# Designing a minibinder against an H-NS family protein

A surface that mixes exposed leucines, charged side chains and open loops poses a chemical problem: a binder must cover nonpolar groups while replacing the water it strips from polar ones. Such a surface was offered by an H-NS family nucleoid-associated regulatory protein from Hyphomicrobiales, the target of an 86-residue helical minibinder. All structures and binding outcomes here were computed rather than measured.

Target sequence: MAAKTDYSSMSIADLQALSDEVSAALEAKKDERRQELLKELEALGGSPKSATRRTADEGTGTTRPKPGAKYRSKKSPDVTWTGRGALPNWLKAEMEETGETDKEAFRIAA

Starting binder: SSSSSEAEKKAKKALKKIKKAIDEVEDPKEVKEKLKNPVKAAIAIVEEAGDEEALDILDNIEQDLKNNKGDPEELLKDLKENAKFL

Predicted starting complex, target first:
């Protein structure tokens, strides 16, 4: 197999066709690995369809009620953060846009 | 804790799988396709366990996957930061 692939003797068109074939095979293997992860989670009782209904924030602006939300977006008041985990991308972006250097500028009043 | 313990065990396993999947991403351009459905599935599992802290982290991850229109490398970096809390 490898011994017959002398790349320097191949035309540009042949090299492109080979590249496309290898890329397609790589994508298929990645898809298989992605499906394995999903199958494992489905075996634990998860379903992206259930999560989709619970994440209907695309139409309502909320994923689900978050008890203890401490910070709120100035651009999308439905978007909040409890302060747990990594700093959200929306907060980083809004701090940069507004010139605020302290996340407390987004703190919800108690 | 036996009935609650089963849901917690499933949630712990789901979180580990999400964390591992994030850590194993080699090509940042693929991260959305790799994670979009698994993260939604993990949210359902963790919600059954009632682990609000883990749900907050998964919500961060899901928001990043949905809302990041920019650099895939920056998206992956943000996901890895949240994965530290899983």
């Amino acid at each position: 197999m490898a011994a017959k692939t002398d790349y320097s003797s191949m035309s540009i068109a042949d090299l492109q066709a080979l590249s496309d074939e290898v890329s397609a095979a790589l994508e298929a293997k990645k898809d298989e690995r992605r499906q394995e992860l999903l199958k494992e989670l489905e075996a634990l009782g998860g379903s992206p369809k259930s999560a989709t209904r619970r994440t209907a924030d695309e139409g309502t602006g909320t994923t689900r009620p978050k008890p203890g939300a401490k910070y709120r977006s100035k651009k999308s008041p439905d978007v909040t953060w409890t302060g747990r985990g990594a700093l959200p991308n929306w907060l980083k972006a809004e701090m940069e846009e507004t010139g605020e250097t302290d996340k407390e500028a987004f703190r919800i009043a108690a | 804790s036996s009935s609650s313990s089963e849901a917690e065990k499933k949630a712990k396993k789901a979180l580990k799988k999400i964390k591992k999947a994030i850590d194993e991403v080699e090509d940042p351009k693929e991260v959305k396709e790799k994670l979009k459905n698994p993260v939604k599935a993990a949210i359902a599992i963790v919600e059954e366990a009632g682990d609000e802290e883990a749900l907050d982290i998964l919500d961060n991850i899901e928001q990043d996957l949905k809302n990041n229109k920019g650099d895939p490398e920056e998206l992956l970096k943000d996901l890895k930061e949240n994965a530290k809390f899983l």

Each variant was made from, and compared with, the parent sequence, meaning the best design up to that point. All substitutions were in the binder.

## Isoleucine 57 to valine

Ile57, in the binder's third helix, rested against target Arg84. With valine in its place, predicted binding stayed level. Val57 only grazed target Gly85, suggesting that the lost arginine contact had contributed little. The parent sequence was kept.

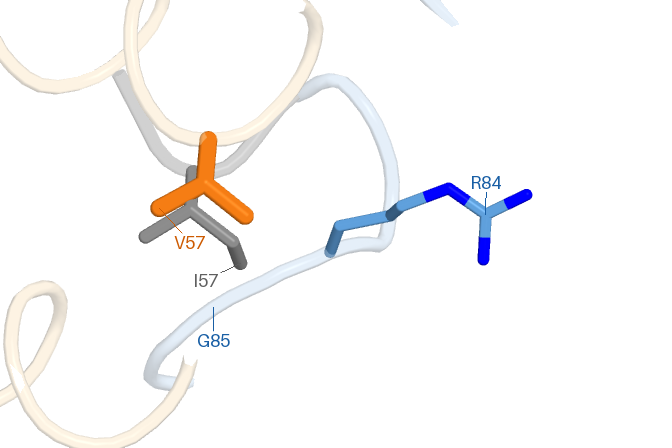
Isoleucine 57 to valine near target Arg84 and Gly85, with the old side chain gray, the new one orange and target residues blue. Only one of the repeated predictions is pictured each time, with dashes for its possible hydrogen bonds; the text follows the consensus of the predictions, so the two can differ.

## Asparagine 37 to arginine, glutamate 62 to phenylalanine, asparagine 68 to glutamine

Asn37 in helix 2 touched target Leu38 and Pro48, Glu62 in helix 3 touched target Thr55, and the loop residue Asn68 had no steady partner. The variant could be called neutral for predicted binding and was set aside. Arg37 kept only Pro48, Phe62 reached both Thr55 and Glu58, and Gln68 remained unengaged. Small gains and losses may have cancelled.

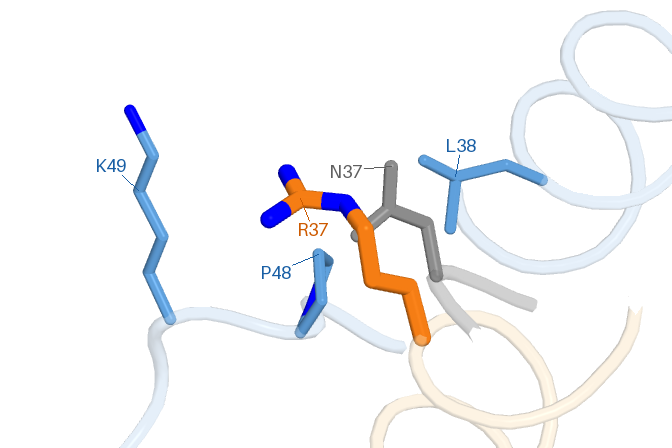
Asparagine 37 to arginine, with target Leu38, Pro48 and Lys49.

## Lysine 17 to arginine, glutamate 52 to tyrosine, aspartate 59 to glutamate

Lys17 in helix 1 lay across target Glu40, Leu41 and Leu44, forming a salt bridge with the glutamate. In helix 3, Glu52 grazed target Pro67 and Asp59 paired with target Lys66. Predicted binding showed a large regression from the parent sequence, which was retained. No reliable binding arrangement emerged, so the fault could not be located, although two of the substitutions preserved charge.

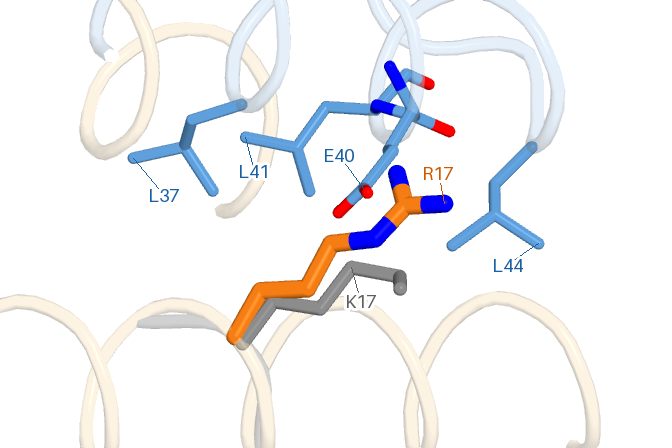
Lysine 17 to arginine, laid onto the earlier design's pose, with target Leu37, Glu40, Leu41 and Leu44.

## Glutamate 73 to aspartate

Glu73 in helix 4 made no lasting contact with the target. The computed effect of shortening it was neutral for binding, and the substitution was dropped. Asp73 was equally detached, and a new salt bridge elsewhere, from binder Glu30 to target Arg34, brought no evident benefit.

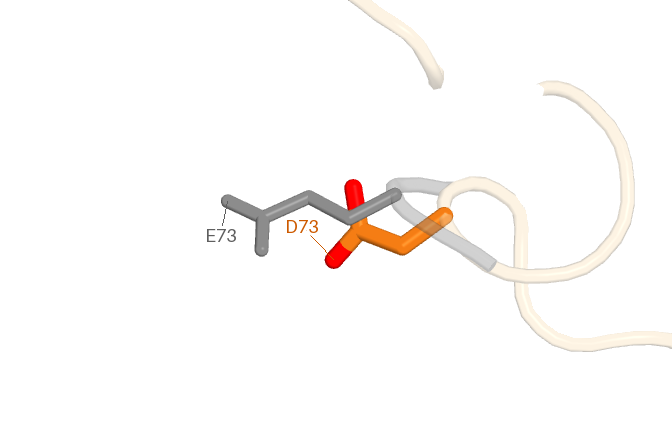
Glutamate 73 to aspartate, with no target residue close enough to draw.

## Phenylalanine 85 to methionine

Phe85, near the end of helix 4, covered target Gly85 and Ala86. Given methionine there, binding was predicted to hold steady, leaving the parent sequence in place. Met85 touched only the glycine, so a flexible nonpolar chain apparently could stand in for the ring.

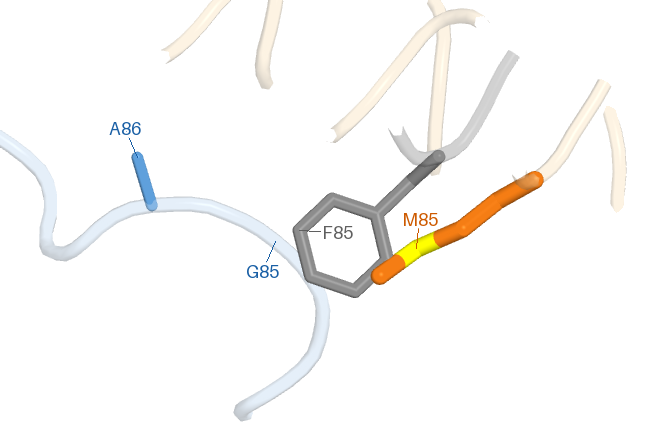
Phenylalanine 85 to methionine, with target Gly85 and Ala86.

## Glutamate 33 to alanine, glutamate 52 to valine, glutamate 81 to methionine

These glutamates, in helices 2, 3 and 4, brushed target Arg34, Pro67 and Ala86, respectively. The variant counted as a loss for predicted binding and was discarded. Its position on the target was uncertain. Removing three negative charges may have weakened attraction to a site rich in arginine and lysine, but no single substitution could be blamed.

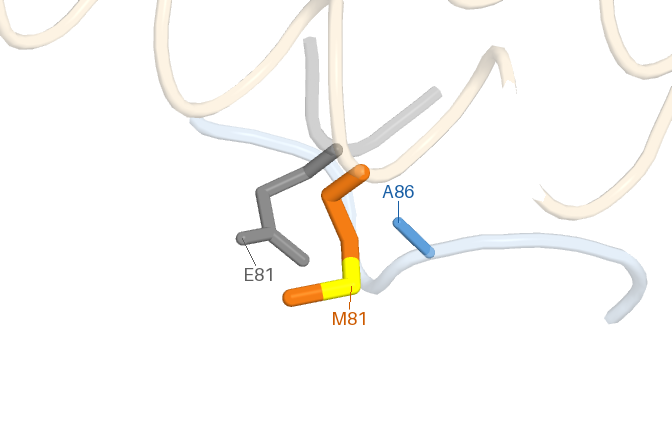
Glutamate 81 to methionine, with target Ala86.

## Glutamate 33 to aspartate

Glu33 lay just within reach of target Arg34. With aspartate, modelled binding showed no real change from the parent sequence, which stood. Asp33 kept both the charge and the faint contact, so length seemed unimportant here.

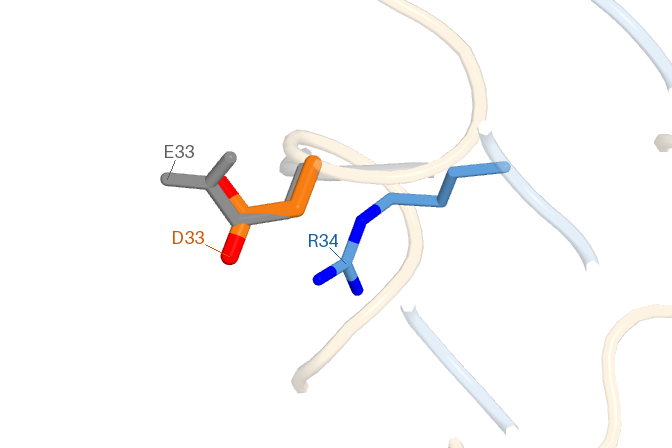
Glutamate 33 to aspartate, with target Arg34.

## Leucine 55 to glutamate

Leu55 in helix 3 leaned on target Arg64. The predicted effect of glutamate was neutral, and it was not adopted. Glu55 found no steady partner despite its complementary charge, suggesting that the original contact was dispensable.

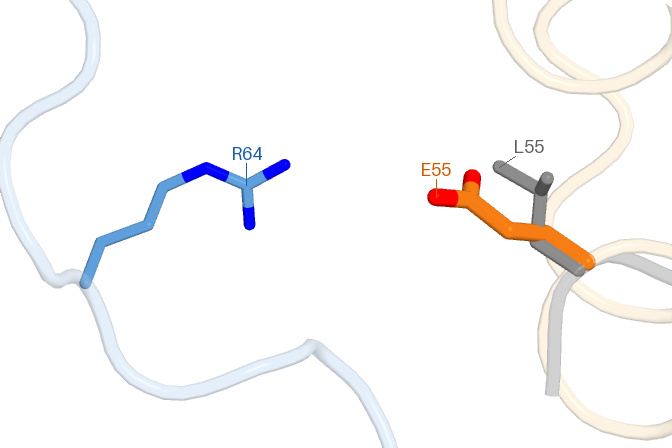
Leucine 55 to glutamate, with target Arg64.

## Alanine 21 to lysine, phenylalanine 85 to isoleucine

Ala21 in helix 1 sat at the edge of target Leu37, while Phe85 covered target Gly85 and Ala86. Predicted binding dropped sharply, and the variant was rejected. The complex could not be modelled with confidence. A long, charged lysine might have crowded the leucine, or branched isoleucine might have fitted the loop poorly where methionine had been tolerated.

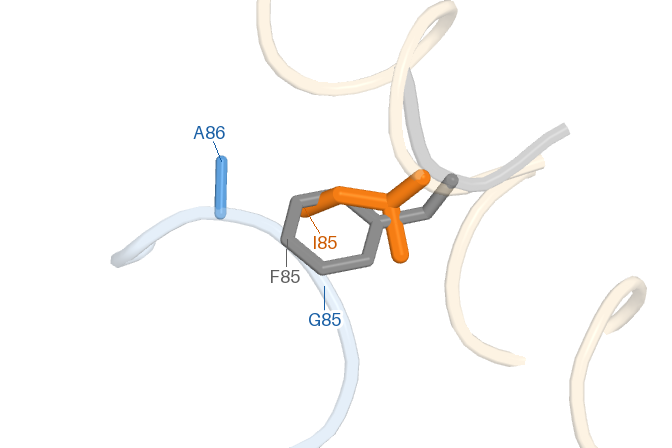
Phenylalanine 85 to isoleucine, laid onto the earlier design's pose, with target Gly85 and Ala86.

## Lysine 13 to leucine, isoleucine 45 to alanine

Lys13 in helix 1 touched target Leu44, and Ile45 in helix 2 nestled against target Leu41, Leu44 and Gly46. The pair amounted to a heavy loss for predicted binding, so the parent sequence remained. No dependable pose was found. Trimming Ile45 plausibly left a gap over the leucines, although Leu13 may have shared the blame.

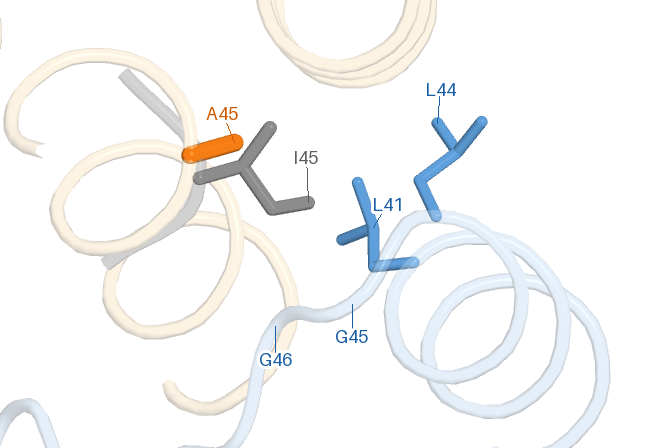
Isoleucine 45 to alanine, laid onto the earlier design's pose, with target Leu41, Leu44, Gly45 and Gly46.

## Lysine 17 to isoleucine, asparagine 68 to tyrosine

Lys17 spanned target Leu41 and Leu44 and paired with Glu40, whereas Asn68 had no steady partner. Predicted binding improved on the parent sequence, and both substitutions were carried forward.

Ile17 gave up the salt bridge and touched only Leu41, while Tyr68 reached target Asn89. Binder Ala21 and Lys34 also settled against target Leu37. Isoleucine probably suited the leucine surface better than a charged side chain, and the tyrosine ring offered area that glutamine had not. Their contributions could not be separated.

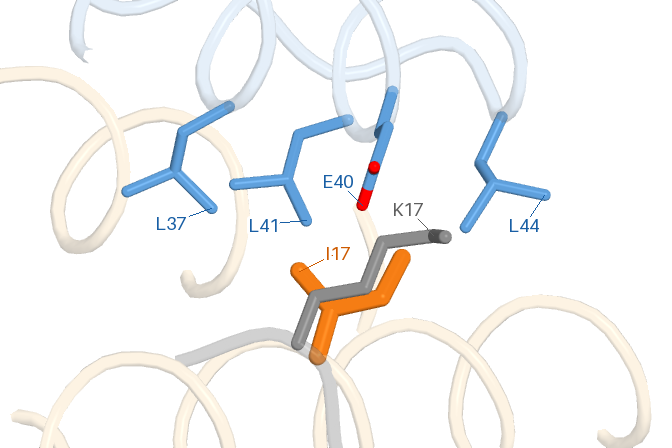
Lysine 17 to isoleucine, with target Leu37, Glu40, Leu41 and Leu44.

## Aspartate 78 to glycine

Asp78 in helix 4 hydrogen-bonded to target Asn89 and formed a salt bridge with target Lys92. The computed effect of glycine was favorable for binding, and this variant became the parent sequence.

Gly78 hardly reached Asn89, but helix 3 gained contacts. Binder Asn60 hydrogen-bonded to target Trp81, and binder Asp64 met target Pro88 and bonded to the Asn89 backbone. Removing the side chain may have let this part of the target seat more closely, outweighing the lost interactions.

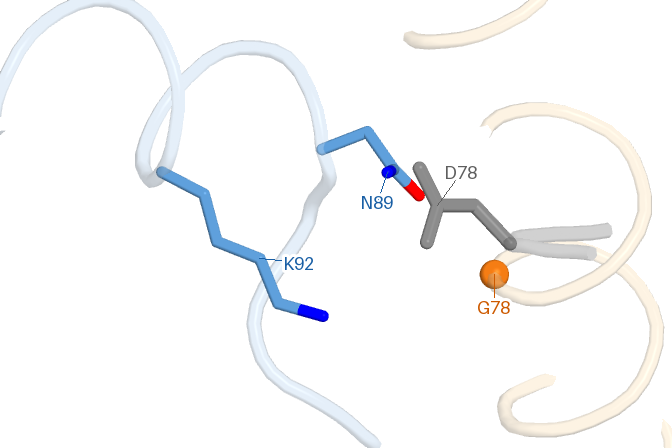
Aspartate 78 to glycine, with target Asn89 and Lys92.

## Phenylalanine 85 to tyrosine

Phe85 still lay over target Gly85 and Ala86. With a hydroxyl added to the ring, predicted binding stayed level, and phenylalanine was kept. Tyr85 preserved both contacts, while the bond from binder Asn60 to target Trp81 disappeared without apparent cost.

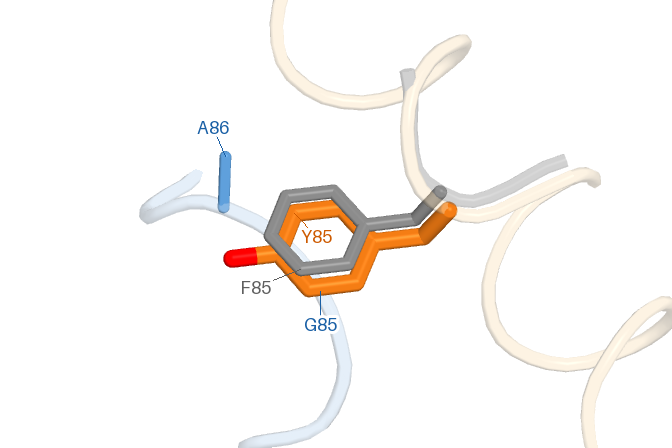
Phenylalanine 85 to tyrosine, with target Gly85 and Ala86.

## Leucine 35 to valine

Leu35 in helix 2 only skimmed target Leu37. Valine could be called neutral for modelled binding and was not retained. It had no steady target contact, consistent with a position at the margin of the interface.

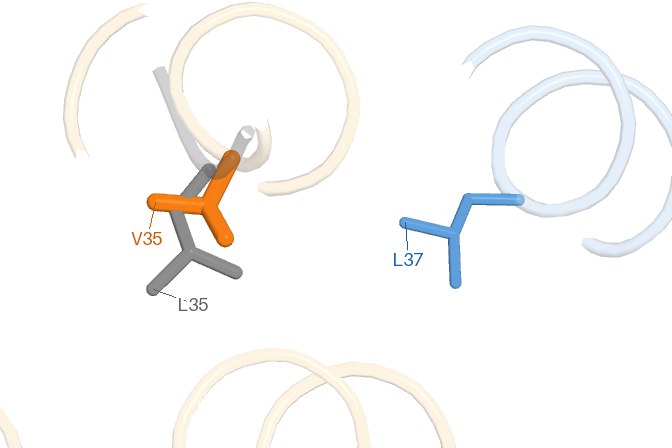
Leucine 35 to valine, with target Leu37.

## Aspartate 64 to leucine, tyrosine 68 to valine, glycine 78 to histidine

Asp64 touched target Pro88 and hydrogen-bonded to the backbone of Asn89 and Trp90. Tyr68 lay against target Asn89 and Ala93, and Gly78 grazed Asn89. Predicted binding fell far below that of the parent sequence, which was kept.

None of the new residues held a steady contact, and binder Ile57 and Asn60 lost their hold on target Arg84. Leucine cannot accept side-chain hydrogen bonds, valine has less reach than tyrosine, and histidine restored bulk at position 78. Any of these could have dislodged this region.

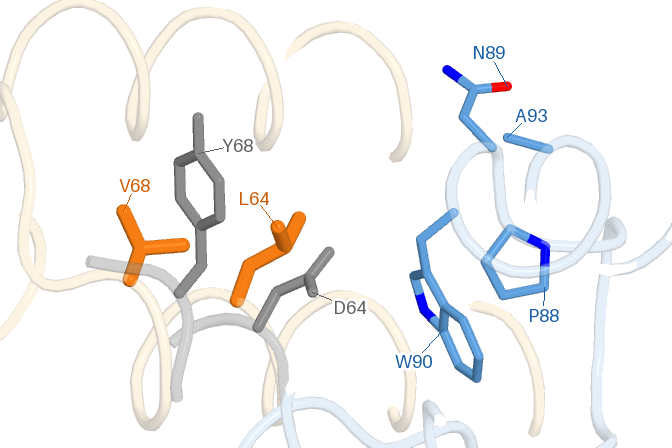
Aspartate 64 to leucine and tyrosine 68 to valine, with target Pro88, Asn89, Trp90 and Ala93.

## Serine 5 to proline, lysine 40 to alanine, asparagine 67 to histidine

Ser5 in helix 1 had no steady partner, Lys40 in helix 2 touched target Pro48 and Ala51, and Asn67 in helix 3 brushed target Val79. The predicted effect was favorable for binding, and all three entered the parent sequence.

Pro5 remained unengaged, Ala40 kept Pro48, and His67 rested against Val79. The ring may have covered the valine better, and losing a lysine may have eased the approach to a basic loop, but neither substitution was tested alone.

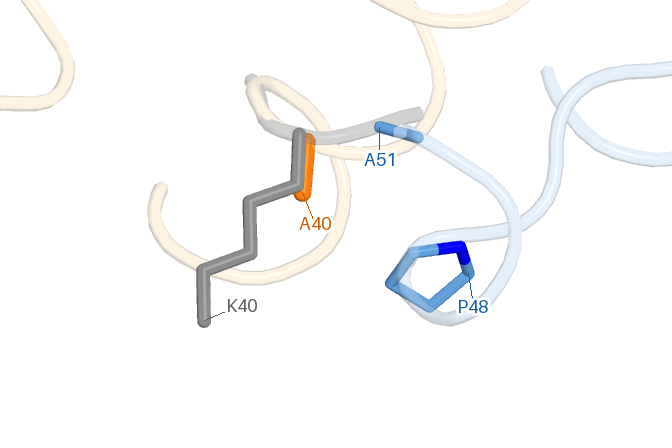
Lysine 40 to alanine, with target Pro48 and Ala51.

## Glutamate 47 to glutamine, aspartate 64 to glutamate

Glu47 in helix 2 lay against target Arg53 and hydrogen-bonded to its backbone, while Asp64 bonded to the backbone of target Asn89 and Trp90. Predicted binding dropped, and the variant was discarded.

Gln47 lost Arg53 and merely grazed target Ala51. Glu64 kept the backbone bonds and added a bond to Asn89, but binder Tyr68 slipped off target Ala93. The lost charge at position 47 was a plausible cause, as was displacement by the longer chain at 64.

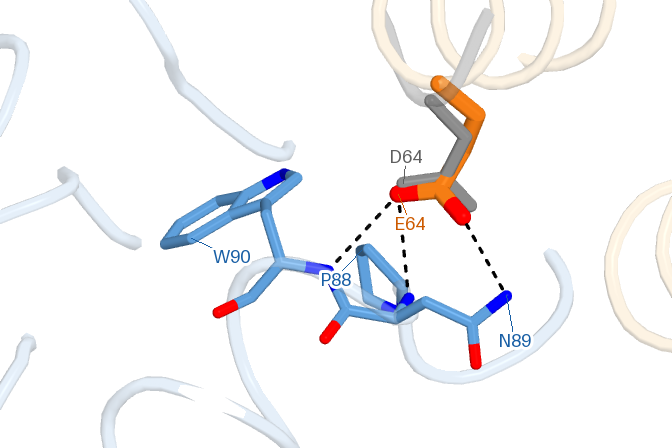
Aspartate 64 to glutamate, with target Pro88, Asn89 and Trp90.

## The resulting design

The best design carried Pro5, Ile17, Ala40, His67, Tyr68 and Gly78. Its predicted binding was far better than that of the starting binder, and its interface was modelled with confidence.

Final binder: SSSSPEAEKKAKKALKIIKKAIDEVEDPKEVKEKLKNPVAAAIAIVEEAGDEEALDILDNIEQDLKHYKGDPEELLKGLKENAKFL

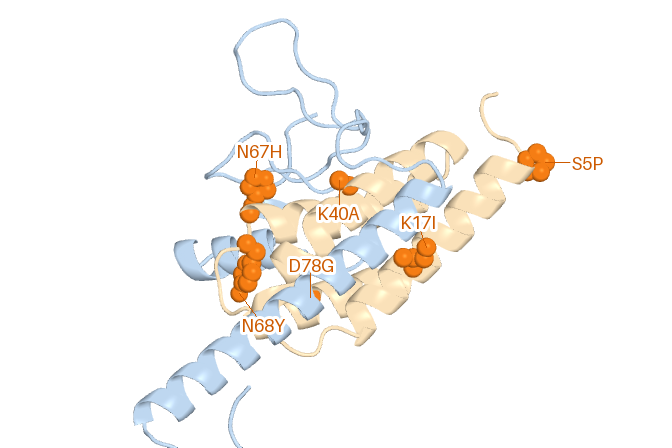
The whole final complex, with the target pale blue, the binder pale orange and side chains that differ from the start as orange spheres.

## What the predictions favored at this site

Over target Leu37, Leu41 and Leu44, the predictions favored a nonpolar face built from binder Ile17, Ala21, Pro38 and Ile45, with small alanines at 40 and 41 against the adjoining loop. Variants that included lysine at 21 or alanine at 45 fared badly.

Around target Pro88 to Ala93, they favored a short hydrogen-bond acceptor at binder position 64, an aromatic ring at 68 and glycine at 78, the only gain traced to a single substitution. Nearby, His67 covered target Val79, and position 85 accepted phenylalanine, tyrosine or methionine over target Gly85 and Ala86.

Between these patches, binder Glu47, Glu52, Asp56, Asp59 and Glu62 met target Arg53, Arg54, Lys66 and Arg84. Although most comparisons involved several substitutions, the predictions argued against stripping away acidic groups broadly, crowding the leucine patch, or giving up backbone hydrogen bonds at Asn89 and Trp90. Salt bridges were not always worth keeping, since those from binder positions 17 and 78 were both lost as predicted binding improved.